# Editing an antibody Fv against the copper chaperone CopZ

The target, CopZ from Spirochaetaceae: MGLFGLSRGSVEYRVPAMNCGHCEAKITGAVRGVAGVKKARASAPEKRLVLEYRGDTAPDLAAVNAVLKPLGFEAQPVQEQ

The starting Fv, with its heavy chain (HC) and light chain (LC) each numbered sequentially: VH: EVQLVESGGGLVQPGGSLRLSCAASEFTFSDYGMSWVRQAPGKGLEWVSVIWDPSLIYYADSVKGRFTISRDNSKNTLYLQMNSLRAEDTGVYYCARNDYSTLDYWGQGTLVTVSS VL: DIQMTQSPSSLSASVGDRVTITCQASQDILFFVNWYQQKPGKAPKLLIFDAANLQTGVPSRFSASGSGTDFTFTISSLQPEDIATYYCHQDLRPPFTFGQGTRLEIK

In silico complex, binder last:
Amino acid sequence: MGLFGLSRGSVEYRVPAMNCGHCEAKITGAVRGVAGVKKARASAPEKRLVLEYRGDTAPDLAAVNAVLKPLGFEAQPVQEQ
Amino acid sequence: EVQLVESGGGLVQPGGSLRLSCAASEFTFSDYGMSWVRQAPGKGLEWVSVIWDPSLIYYADSVKGRFTISRDNSKNTLYLQMNSLRAEDTGVYYCARNDYSTLDYWGQGTLVTVSS
Amino acid sequence: DIQMTQSPSSLSASVGDRVTITCQASQDILFFVNWYQQKPGKAPKLLIFDAANLQTGVPSRFSASGSGTDFTFTISSLQPEDIATYYCHQDLRPPFTFGQGTRLEIK
Repeated sequence: MGLFGLSRGSVEYRVPAMNCGHCEAKITGAVRGVAGVKKARASAPEKRLVLEYRGDTAPDLAAVNAVLKPLGFEAQPVQEQ
Repeated sequence: EVQLVESGGGLVQPGGSLRLSCAASEFTFSDYGMSWVRQAPGKGLEWVSVIWDPSLIYYADSVKGRFTISRDNSKNTLYLQMNSLRAEDTGVYYCARNDYSTLDYWGQGTLVTVSS
Repeated sequence: DIQMTQSPSSLSASVGDRVTITCQASQDILFFVNWYQQKPGKAPKLLIFDAANLQTGVPSRFSASGSGTDFTFTISSLQPEDIATYYCHQDLRPPFTFGQGTRLEIK
């Protein structure tokens, strides 16, 4: 049984500068350093980054961008509907 | 082939100022980040600054507040304004192109000497 | 700041030798390591990016490996033109620090 109250979640961002597989690896590697991130997946064709995290709160977008911006990338919220 | 040519180095007294330029050619300048890396005589390489765009700039702590990196994409030119120069700023200054975080092409360097 | 410590600081070897240089990061930097060659009086040149990938036009005698904190750079058969100082460089987080360099000479 998973523990009651143990939260897991996923959040998706756009990363417009992600143009190649090399970029995918750099982006997923860099976000490993963000507190709470358990797993990261990136798709250059889709220009999307998906973070899986533990806890009740998604990783702060500012914290994600603190590791990405020095490398020339920026994560942006996905505007659904 | 990518070409980067630095200029503007010279001899300056402590507390003085210099402006370095890096002329870029043979690539689409606006598609790439640009960096400055310096090397004191007989010493190793030290990263100084990177610019991705005018709002996305990072500096080494040793130069923050004294150096300003900038670029003019219409002139394919990278700049480094160096103020309040110190003896420890002496060295060869290289400009380099960022292929994302990797410095894939470098200029020949320009020498800055800060001495009384 | 992330420190990069190279070993050895200098090295003398014969043509044809296998040469190995190591680099240790003070923190986990995953695969975010590049290797540069600087010949006397010249600008640095990128040889290896992302820990193990050979830059276009670089001879296959150059290779590198590692992840985390421990990285290795190898010249499989040393050539006279390989006289240079070699630097490792981390590009995960600013300041983007270089190792102190390894000066390689031919015996």

Every structure and binding outcome here was computed rather than measured.

## Round 1: valine in place of HC Tyr58, leucine in place of LC Phe49

The HC Val58, LC Leu49 variant was predicted to bind far worse than the starting design, which remained the baseline. HC Tyr58, in CDR-H2, had rested against the target's Lys69 and Pro70, while LC Phe49, a framework residue, met its His22. The variant could not be placed reliably on CopZ. Both edits removed a broad aromatic face, a plausible cost, but neither could be blamed individually.

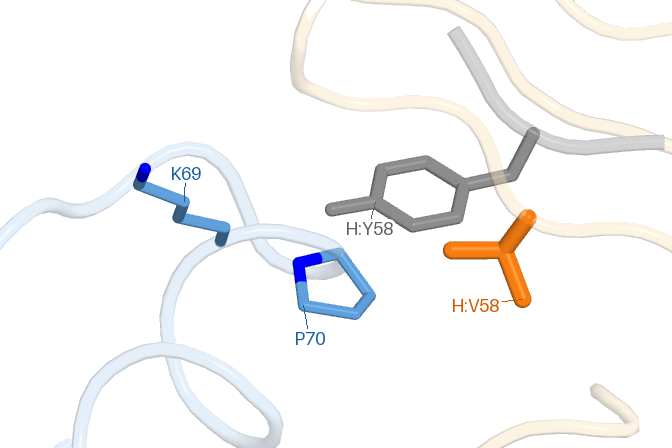
Valine in place of HC Tyr58 near target Lys69 and Pro70, with the old side chain gray, the new one orange and the target's residues blue. These views use one predicted model apiece and draw its polar contacts as dashes; a bond that most other predictions lack is treated as absent in the text.

## Round 2: histidine in place of LC Phe49

With LC His49, predicted engagement with the target faded, and the edit was dropped. The model gave no trustworthy pose, so the new contacts were unknown. Histidine kept a ring, but a smaller, more polar one, which may have made a poorer partner for the target's His22 than phenylalanine.

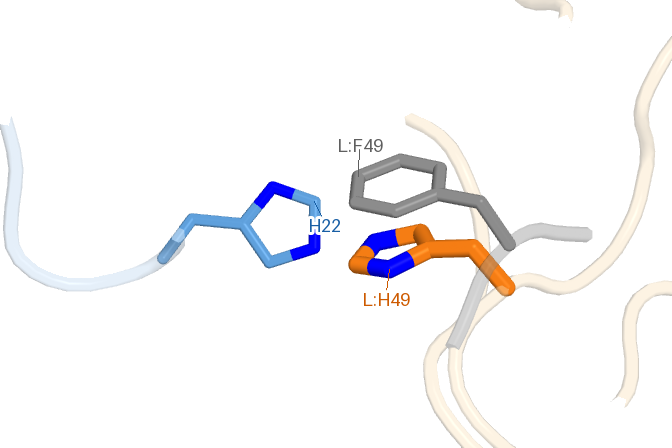
Histidine in place of LC Phe49, beside target His22.

## Round 3: phenylalanine in place of HC Trp52

Carrying HC Phe52, the binder was expected to bind less readily, so tryptophan stayed. In CDR-H2, HC Trp52 had lain against the target's Leu71 and Gly72 and hydrogen-bonded to the backbone of Pro70. The variant's pose was uncertain. Phenylalanine has no hydrogen-bond donor and a smaller ring, and probably covered this stretch less well.

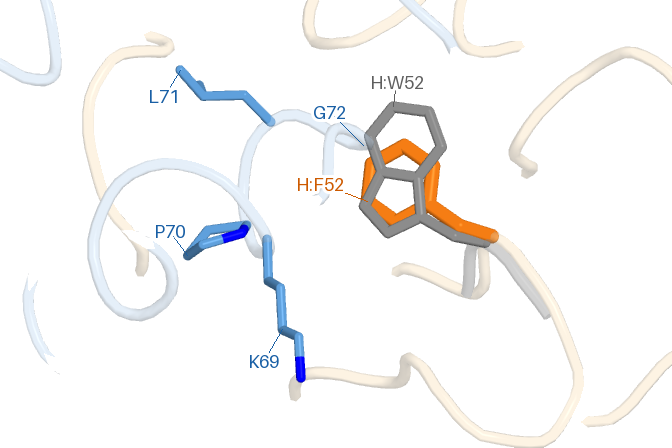
Phenylalanine in place of HC Trp52, with target Lys69, Pro70, Leu71 and Gly72.

## Round 4: tryptophan in place of LC Phe32, tyrosine in place of LC Leu92

With LC Trp32 and LC Tyr92, the binder's modelled grip was much worse, and neither edit was kept. LC Phe32, in CDR-L1, had sat against Lys26, Gly29 and Ala30 on a target helix, and LC Leu92, in CDR-L3, also reached Ala30. No dependable pose emerged. Glycine and alanine let a partner come close, so larger rings may have crowded an already snug fit.

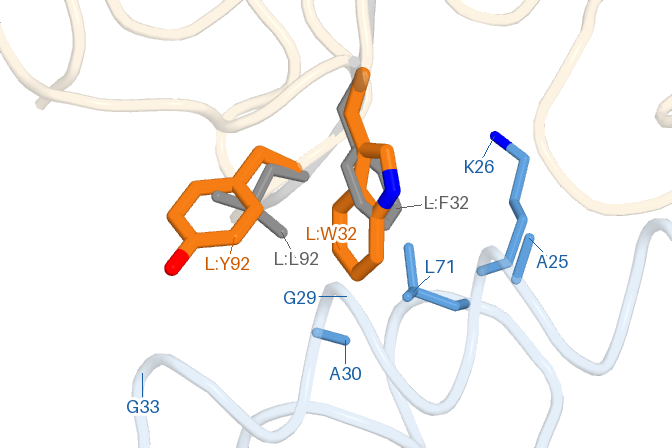
Tryptophan in place of LC Phe32 and tyrosine in place of LC Leu92, laid onto the earlier pose near target Lys26, Gly29 and Ala30.

## Round 5: glutamine in place of LC Asp50

For the LC Gln50 variant, predicted affinity stayed level, and the baseline kept its aspartate. That CDR-L2 residue formed a salt bridge with the target's Lys26 and touched and hydrogen-bonded to His22. Glutamine gave up the salt bridge but held on to His22, adding a hydrogen bond to its backbone. The new polar contact apparently offset the lost charge.

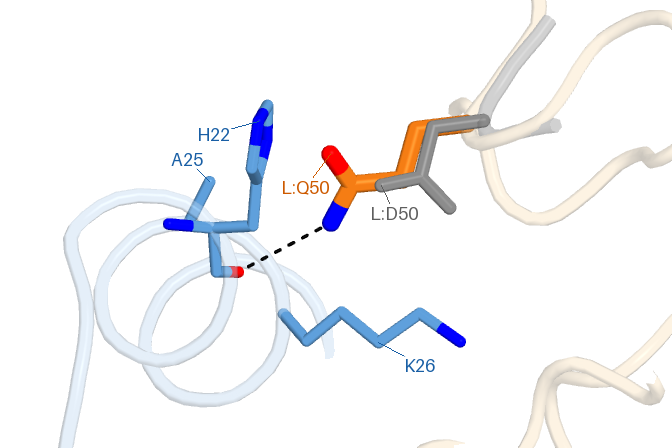
Glutamine in place of LC Asp50, with target His22, Ala25 and Lys26.

## Round 6: histidine in place of HC Tyr100

What HC His100 produced was tighter predicted binding, and it entered the baseline. The CDR-H3 tyrosine had hydrogen-bonded to the target's Asn19 and Ala17 backbone while leaning on Cys23 and Phe73. Histidine nestled against Ala17, Cys23 and Phe73 without those hydrogen bonds. A more compact ring may have fitted better, though the contacts alone did not explain the gain.

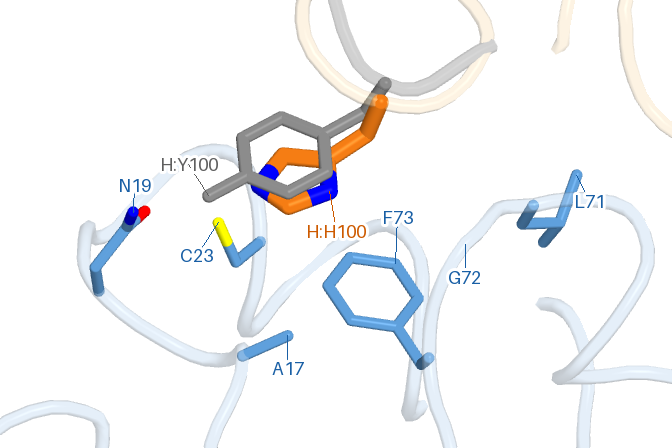
Histidine in place of HC Tyr100, among target Ala17, Asn19, Cys23 and Phe73.

## Round 7: isoleucine in place of LC Leu30, tyrosine in place of LC Phe96

The LC Ile30, LC Tyr96 variant outperformed the baseline in predicted binding, and both edits were carried forward. In CDR-L1, leucine had touched the target's Gly29, whereas isoleucine only grazed Gly29 and Ala30. In CDR-L3, phenylalanine's nonpolar contact with target Pro70 and Leu71 gave way to a hydrogen bond from tyrosine to the Pro70 backbone.

HC Trp52 lost its own bond to that backbone, LC Asp91 its salt bridge to Lys26, and LC Leu92 its contact with Ala30. Meanwhile the target's Leu71 gained a backbone-to-backbone hydrogen bond with HC Ser101 and contact with LC Phe32. The tyrosine hydroxyl was an appealing explanation, but the edits were not tested separately.

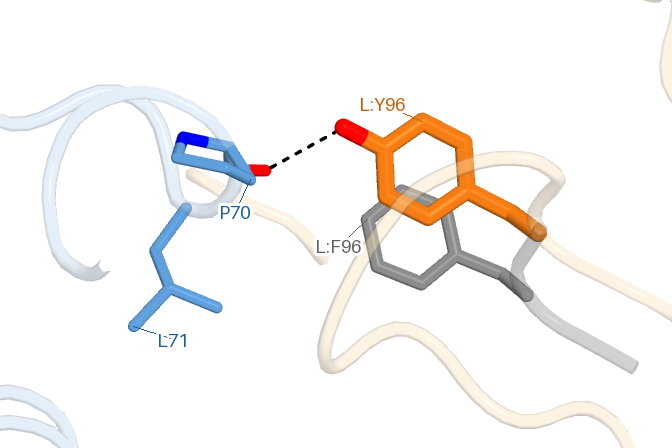
Tyrosine in place of LC Phe96, beside target Pro70 and Leu71.

## Round 8: asparagine in place of HC Tyr58, threonine in place of LC Pro94

With HC Asn58 and LC Thr94, computed engagement fell away sharply, and the pair was discarded. HC Tyr58 had covered the target's Lys69 and Pro70, with LC Pro94 of CDR-L3 also against Pro70. The model could not settle on a pose. Small polar side chains may have suited the nonpolar proline ring poorly, and losing the binder's own proline could also have loosened its loop.

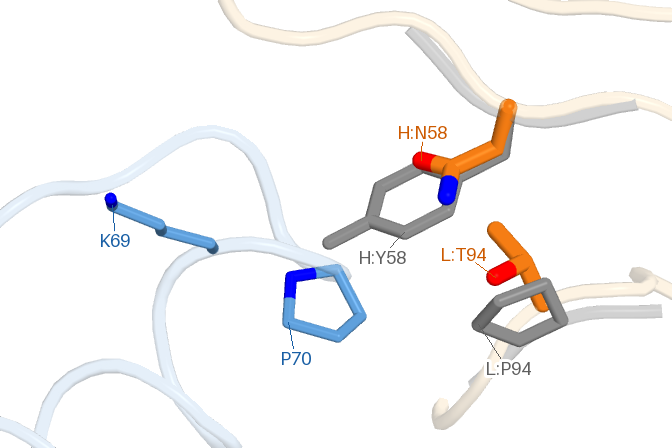
Asparagine in place of HC Tyr58 and threonine in place of LC Pro94, laid onto the earlier pose near target Lys69 and Pro70.

## Round 9: tyrosine in place of LC Phe31, glycine in place of LC Asp50

Given LC Tyr31 and LC Gly50, the binder was predicted to bind far less readily, and the baseline stood. LC Phe31, in CDR-L1, had lain against the target's Ala25 and Lys26, and LC Asp50 had paired with that lysine's charge. No reliable pose was found. Glycine, unlike glutamine, offered no side chain to compensate for the salt bridge, although the added tyrosine hydroxyl might also have hurt.

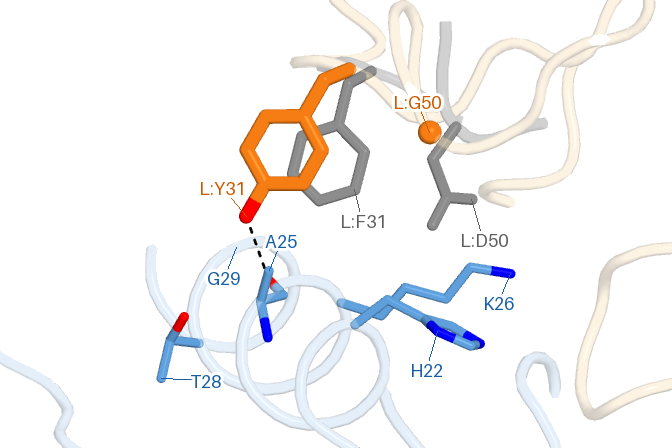
Tyrosine in place of LC Phe31 and glycine in place of LC Asp50, near target His22, Ala25 and Lys26.

## Round 10: glycine in place of LC Asp91

With LC Gly91, the binder gripped the target better in the prediction, and this became the baseline. By then the CDR-L3 aspartate only skimmed the target's Lys26 and Leu71, and glycine kept just a faint contact with Leu71.

The larger changes lay in the heavy chain. HC His100 left target Cys23, met Lys26 and hydrogen-bonded to the Leu71 backbone, while HC Ser101 let go of Leu71. The backbone of HC Asp31 also gained a hydrogen bond to target Asn19. Removing a carboxylate that had lost its salt bridge may have let neighbouring loops settle more favorably.

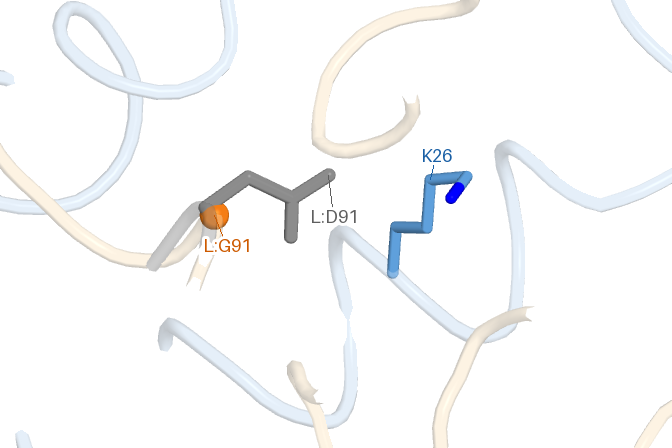
Glycine in place of LC Asp91, near target Lys26.

## Round 11: asparagine in place of HC Asp31, phenylalanine in place of HC Tyr58

For the HC Asn31, HC Phe58 variant, expected affinity held level, and neither edit was adopted. In CDR-H1, the backbone hydrogen bond from HC position 31 to the target's Asn19 dwindled to a slight touch. Phenylalanine covered target Lys69 and Pro70 as tyrosine had, suggesting that the ring mattered more than its hydroxyl.

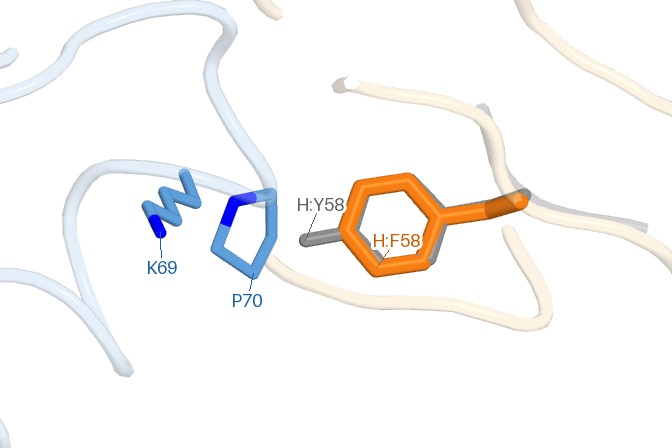
Phenylalanine in place of HC Tyr58, with target Lys69 and Pro70.

## Round 12: isoleucine in place of HC Asp31

HC Ile31 left predicted binding essentially unaltered, and the baseline did not change. Isoleucine made the same hydrogen bond to the target's Asn19 as aspartate. That bond used the binder's backbone, which probably explained why such a different side chain was tolerated.

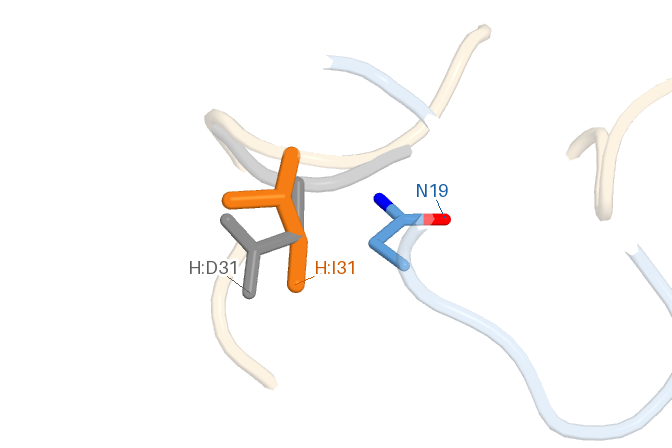
Isoleucine in place of HC Asp31, beside target Asn19.

## Round 13: tryptophan in place of LC Asp50

The LC Trp50 variant underperformed the baseline by a wide margin in modelled binding and was set aside. Tryptophan pressed against the target's Ala25 and Lys26, replacing the salt bridge. HC Ser101 and HC Thr102 lost their hydrogen bonds to Lys26, although the backbone of HC Asp99 gained one, and HC His100 traded contact with target Ala17 for Gly72. Since neutral glutamine had been tolerated earlier, the likely problem was a bulky ring disrupting the lysine's polar surroundings, beyond the loss of charge.

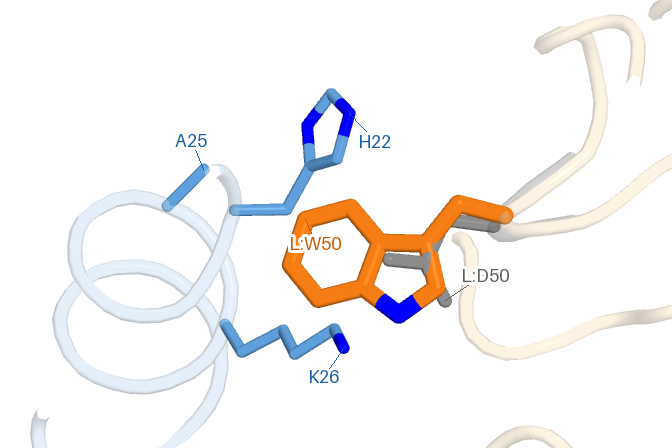
Tryptophan in place of LC Asp50, with target His22, Ala25 and Lys26.

## Round 14: valine in place of HC Tyr58, tyrosine in place of HC Ser101

With HC Val58 and HC Tyr101, predicted engagement weakened greatly, and both were rejected. Valine removed the ring over the target's Lys69 and Pro70, while tyrosine replaced a small CDR-H3 residue that hydrogen-bonded to Lys26. The pose was too uncertain to interpret. Every variant lacking a ring at HC position 58 had fared badly, but each carried a second edit, and here crowding by the new tyrosine was also plausible.

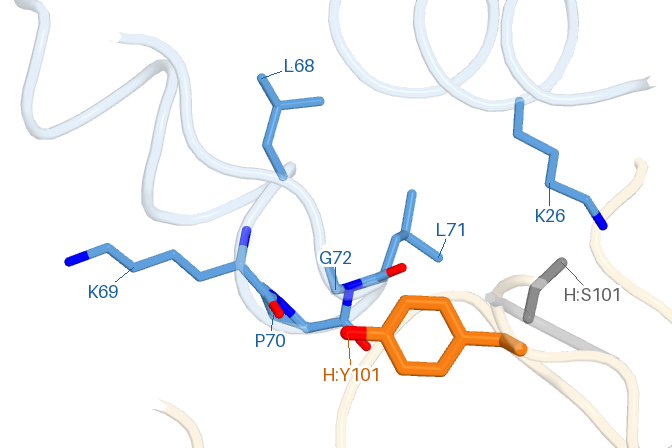
Tyrosine in place of HC Ser101, laid onto the earlier pose near target Lys26, Pro70 and Leu71.

## Round 15: isoleucine in place of HC His100

Bearing HC Ile100, the binder was computed to bind less readily, so histidine was retained. In this baseline, histidine hydrogen-bonded to the target's Asn19 and the backbones of Ala17 and Leu71, while touching Ala17, Lys26 and Phe73. Isoleucine made only nonpolar contacts, with Cys23, Lys26, Leu71 and Phe73. Target His22 also switched partners, from LC Phe49 to HC Asp99. With tyrosine and isoleucine both behind histidine, the site seemed to prefer a ring that was compact as well as polar.

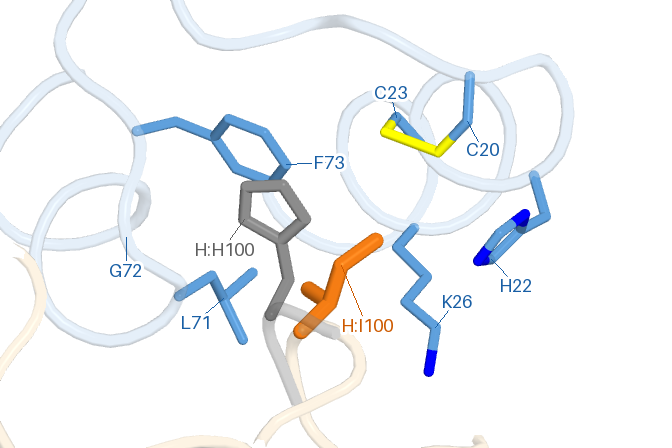
Isoleucine in place of HC His100, among target Cys23, Lys26, Leu71 and Phe73.

## Round 16: glutamate in place of HC Asp99, asparagine in place of LC Asp50

With HC Glu99 and LC Asn50, the predicted grip was worse, and the baseline stayed. Glutamate kept the CDR-H3 contact with the target's Cys20 and added a hydrogen bond from its own backbone to Lys26. Asparagine lost the salt bridge and only brushed target His22 and Lys26. LC Phe31 picked up Ala25 on the target, but HC His100 lost Lys26 and LC Arg93 lost Pro70. Asparagine may have been too short to compensate as glutamine had, though its effect was not isolated.

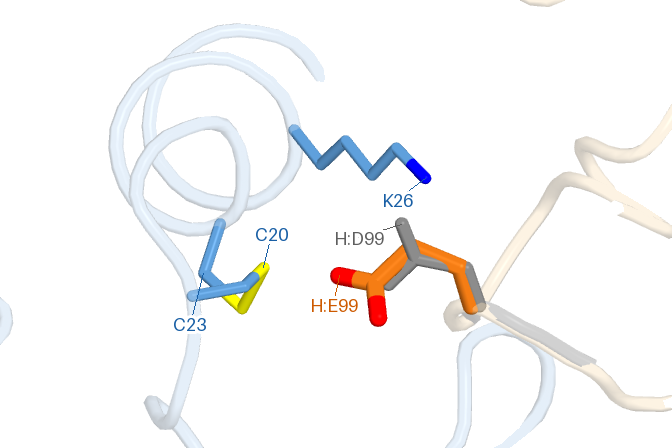
Glutamate in place of HC Asp99, with target Cys20, Cys23 and Lys26.

## Round 17: methionine in place of HC Trp52, aspartate in place of LC Phe32

For the HC Met52, LC Asp32 variant, predicted affinity fell steeply, and neither edit survived. Tryptophan had spanned the target's Pro70, Leu71 and Gly72, but methionine reached only Pro70. Aspartate formed a salt bridge with target Lys26, surrendering phenylalanine's nonpolar contacts with Lys26, Ala30 and Leu71. CDR-H3 rearranged its hydrogen bonds, and HC Asp31 and HC Leu56 lost target Asn19 and Gly72, respectively. A new charge pair apparently could not repay the lost aromatic surface.

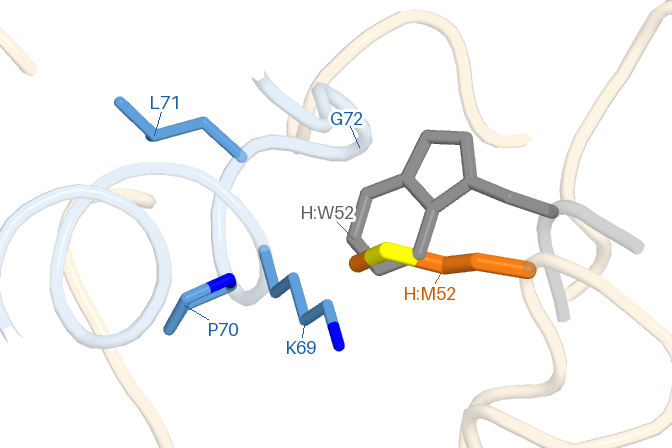
Methionine in place of HC Trp52, with target Lys69, Pro70, Leu71 and Gly72.

## Round 18: tyrosine in place of LC Arg93

LC Tyr93 yielded about the same predicted binding and was not taken up. Both arginine and tyrosine rested against the target's Pro70 from CDR-L3, suggesting that this contact did not depend on a positive charge.

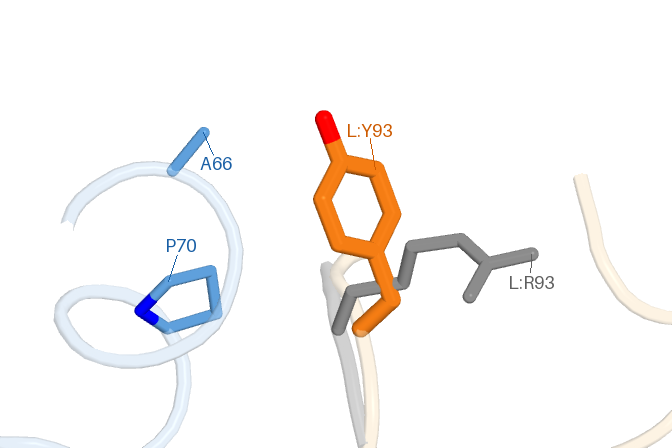
Tyrosine in place of LC Arg93, near target Ala66 and Pro70.

## The final design

The best design overall came from round 10, combining HC His100 with LC Ile30, Gly91 and Tyr96. It was predicted to bind far better than the starting Fv, with a confidently modelled interface.

Its sequence: VH: EVQLVESGGGLVQPGGSLRLSCAASEFTFSDYGMSWVRQAPGKGLEWVSVIWDPSLIYYADSVKGRFTISRDNSKNTLYLQMNSLRAEDTGVYYCARNDHSTLDYWGQGTLVTVSS VL: DIQMTQSPSSLSASVGDRVTITCQASQDIIFFVNWYQQKPGKAPKLLIFDAANLQTGVPSRFSASGSGTDFTFTISSLQPEDIATYYCHQGLRPPYTFGQGTRLEIK

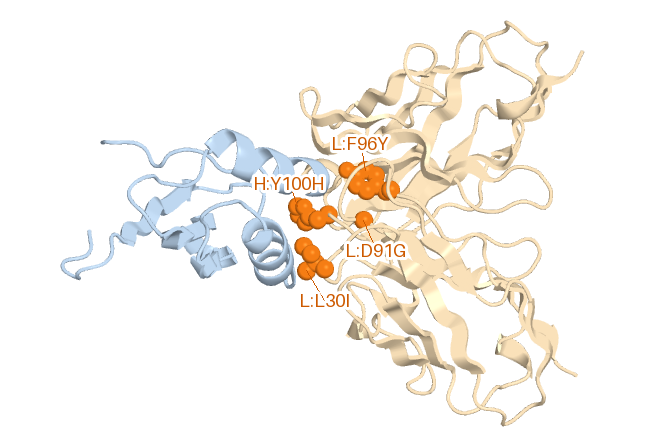
The final complex, with the target pale blue, the binder pale orange and side chains that differ from the start as orange spheres.

## What CopZ wants from a binder

Along the target's Lys69 to Gly72, the predictions favored broad nonpolar coverage: tryptophan at HC 52 and a tyrosine or phenylalanine ring at HC 58. LC Tyr96 added a hydrogen bond to the Pro70 backbone, though its benefit was seen only alongside LC Ile30. Beside target Ala17, Asn19 and Phe73, they favored a compact polar ring, histidine, at HC 100.

Around the target's Lys26, the preferred arrangement mixed small polar partners (HC Ser101, HC Thr102 and LC Asp50) with phenylalanines at LC 31 and 32, while LC Phe49 met target His22. Glutamine could substitute at LC 50 in the starting design, and glycine beat a poorly paired aspartate at LC 91. HC 31 and LC 93 tolerated the changes tried.

The predictions argued against a bulky ring at LC 50, a purely nonpolar side chain at HC 100, and smaller side chains at HC 52 or LC 49. Less directly, paired edits warned against enlarging the residues facing target Gly29 and Ala30, or sacrificing aromatic contact to gain a salt bridge.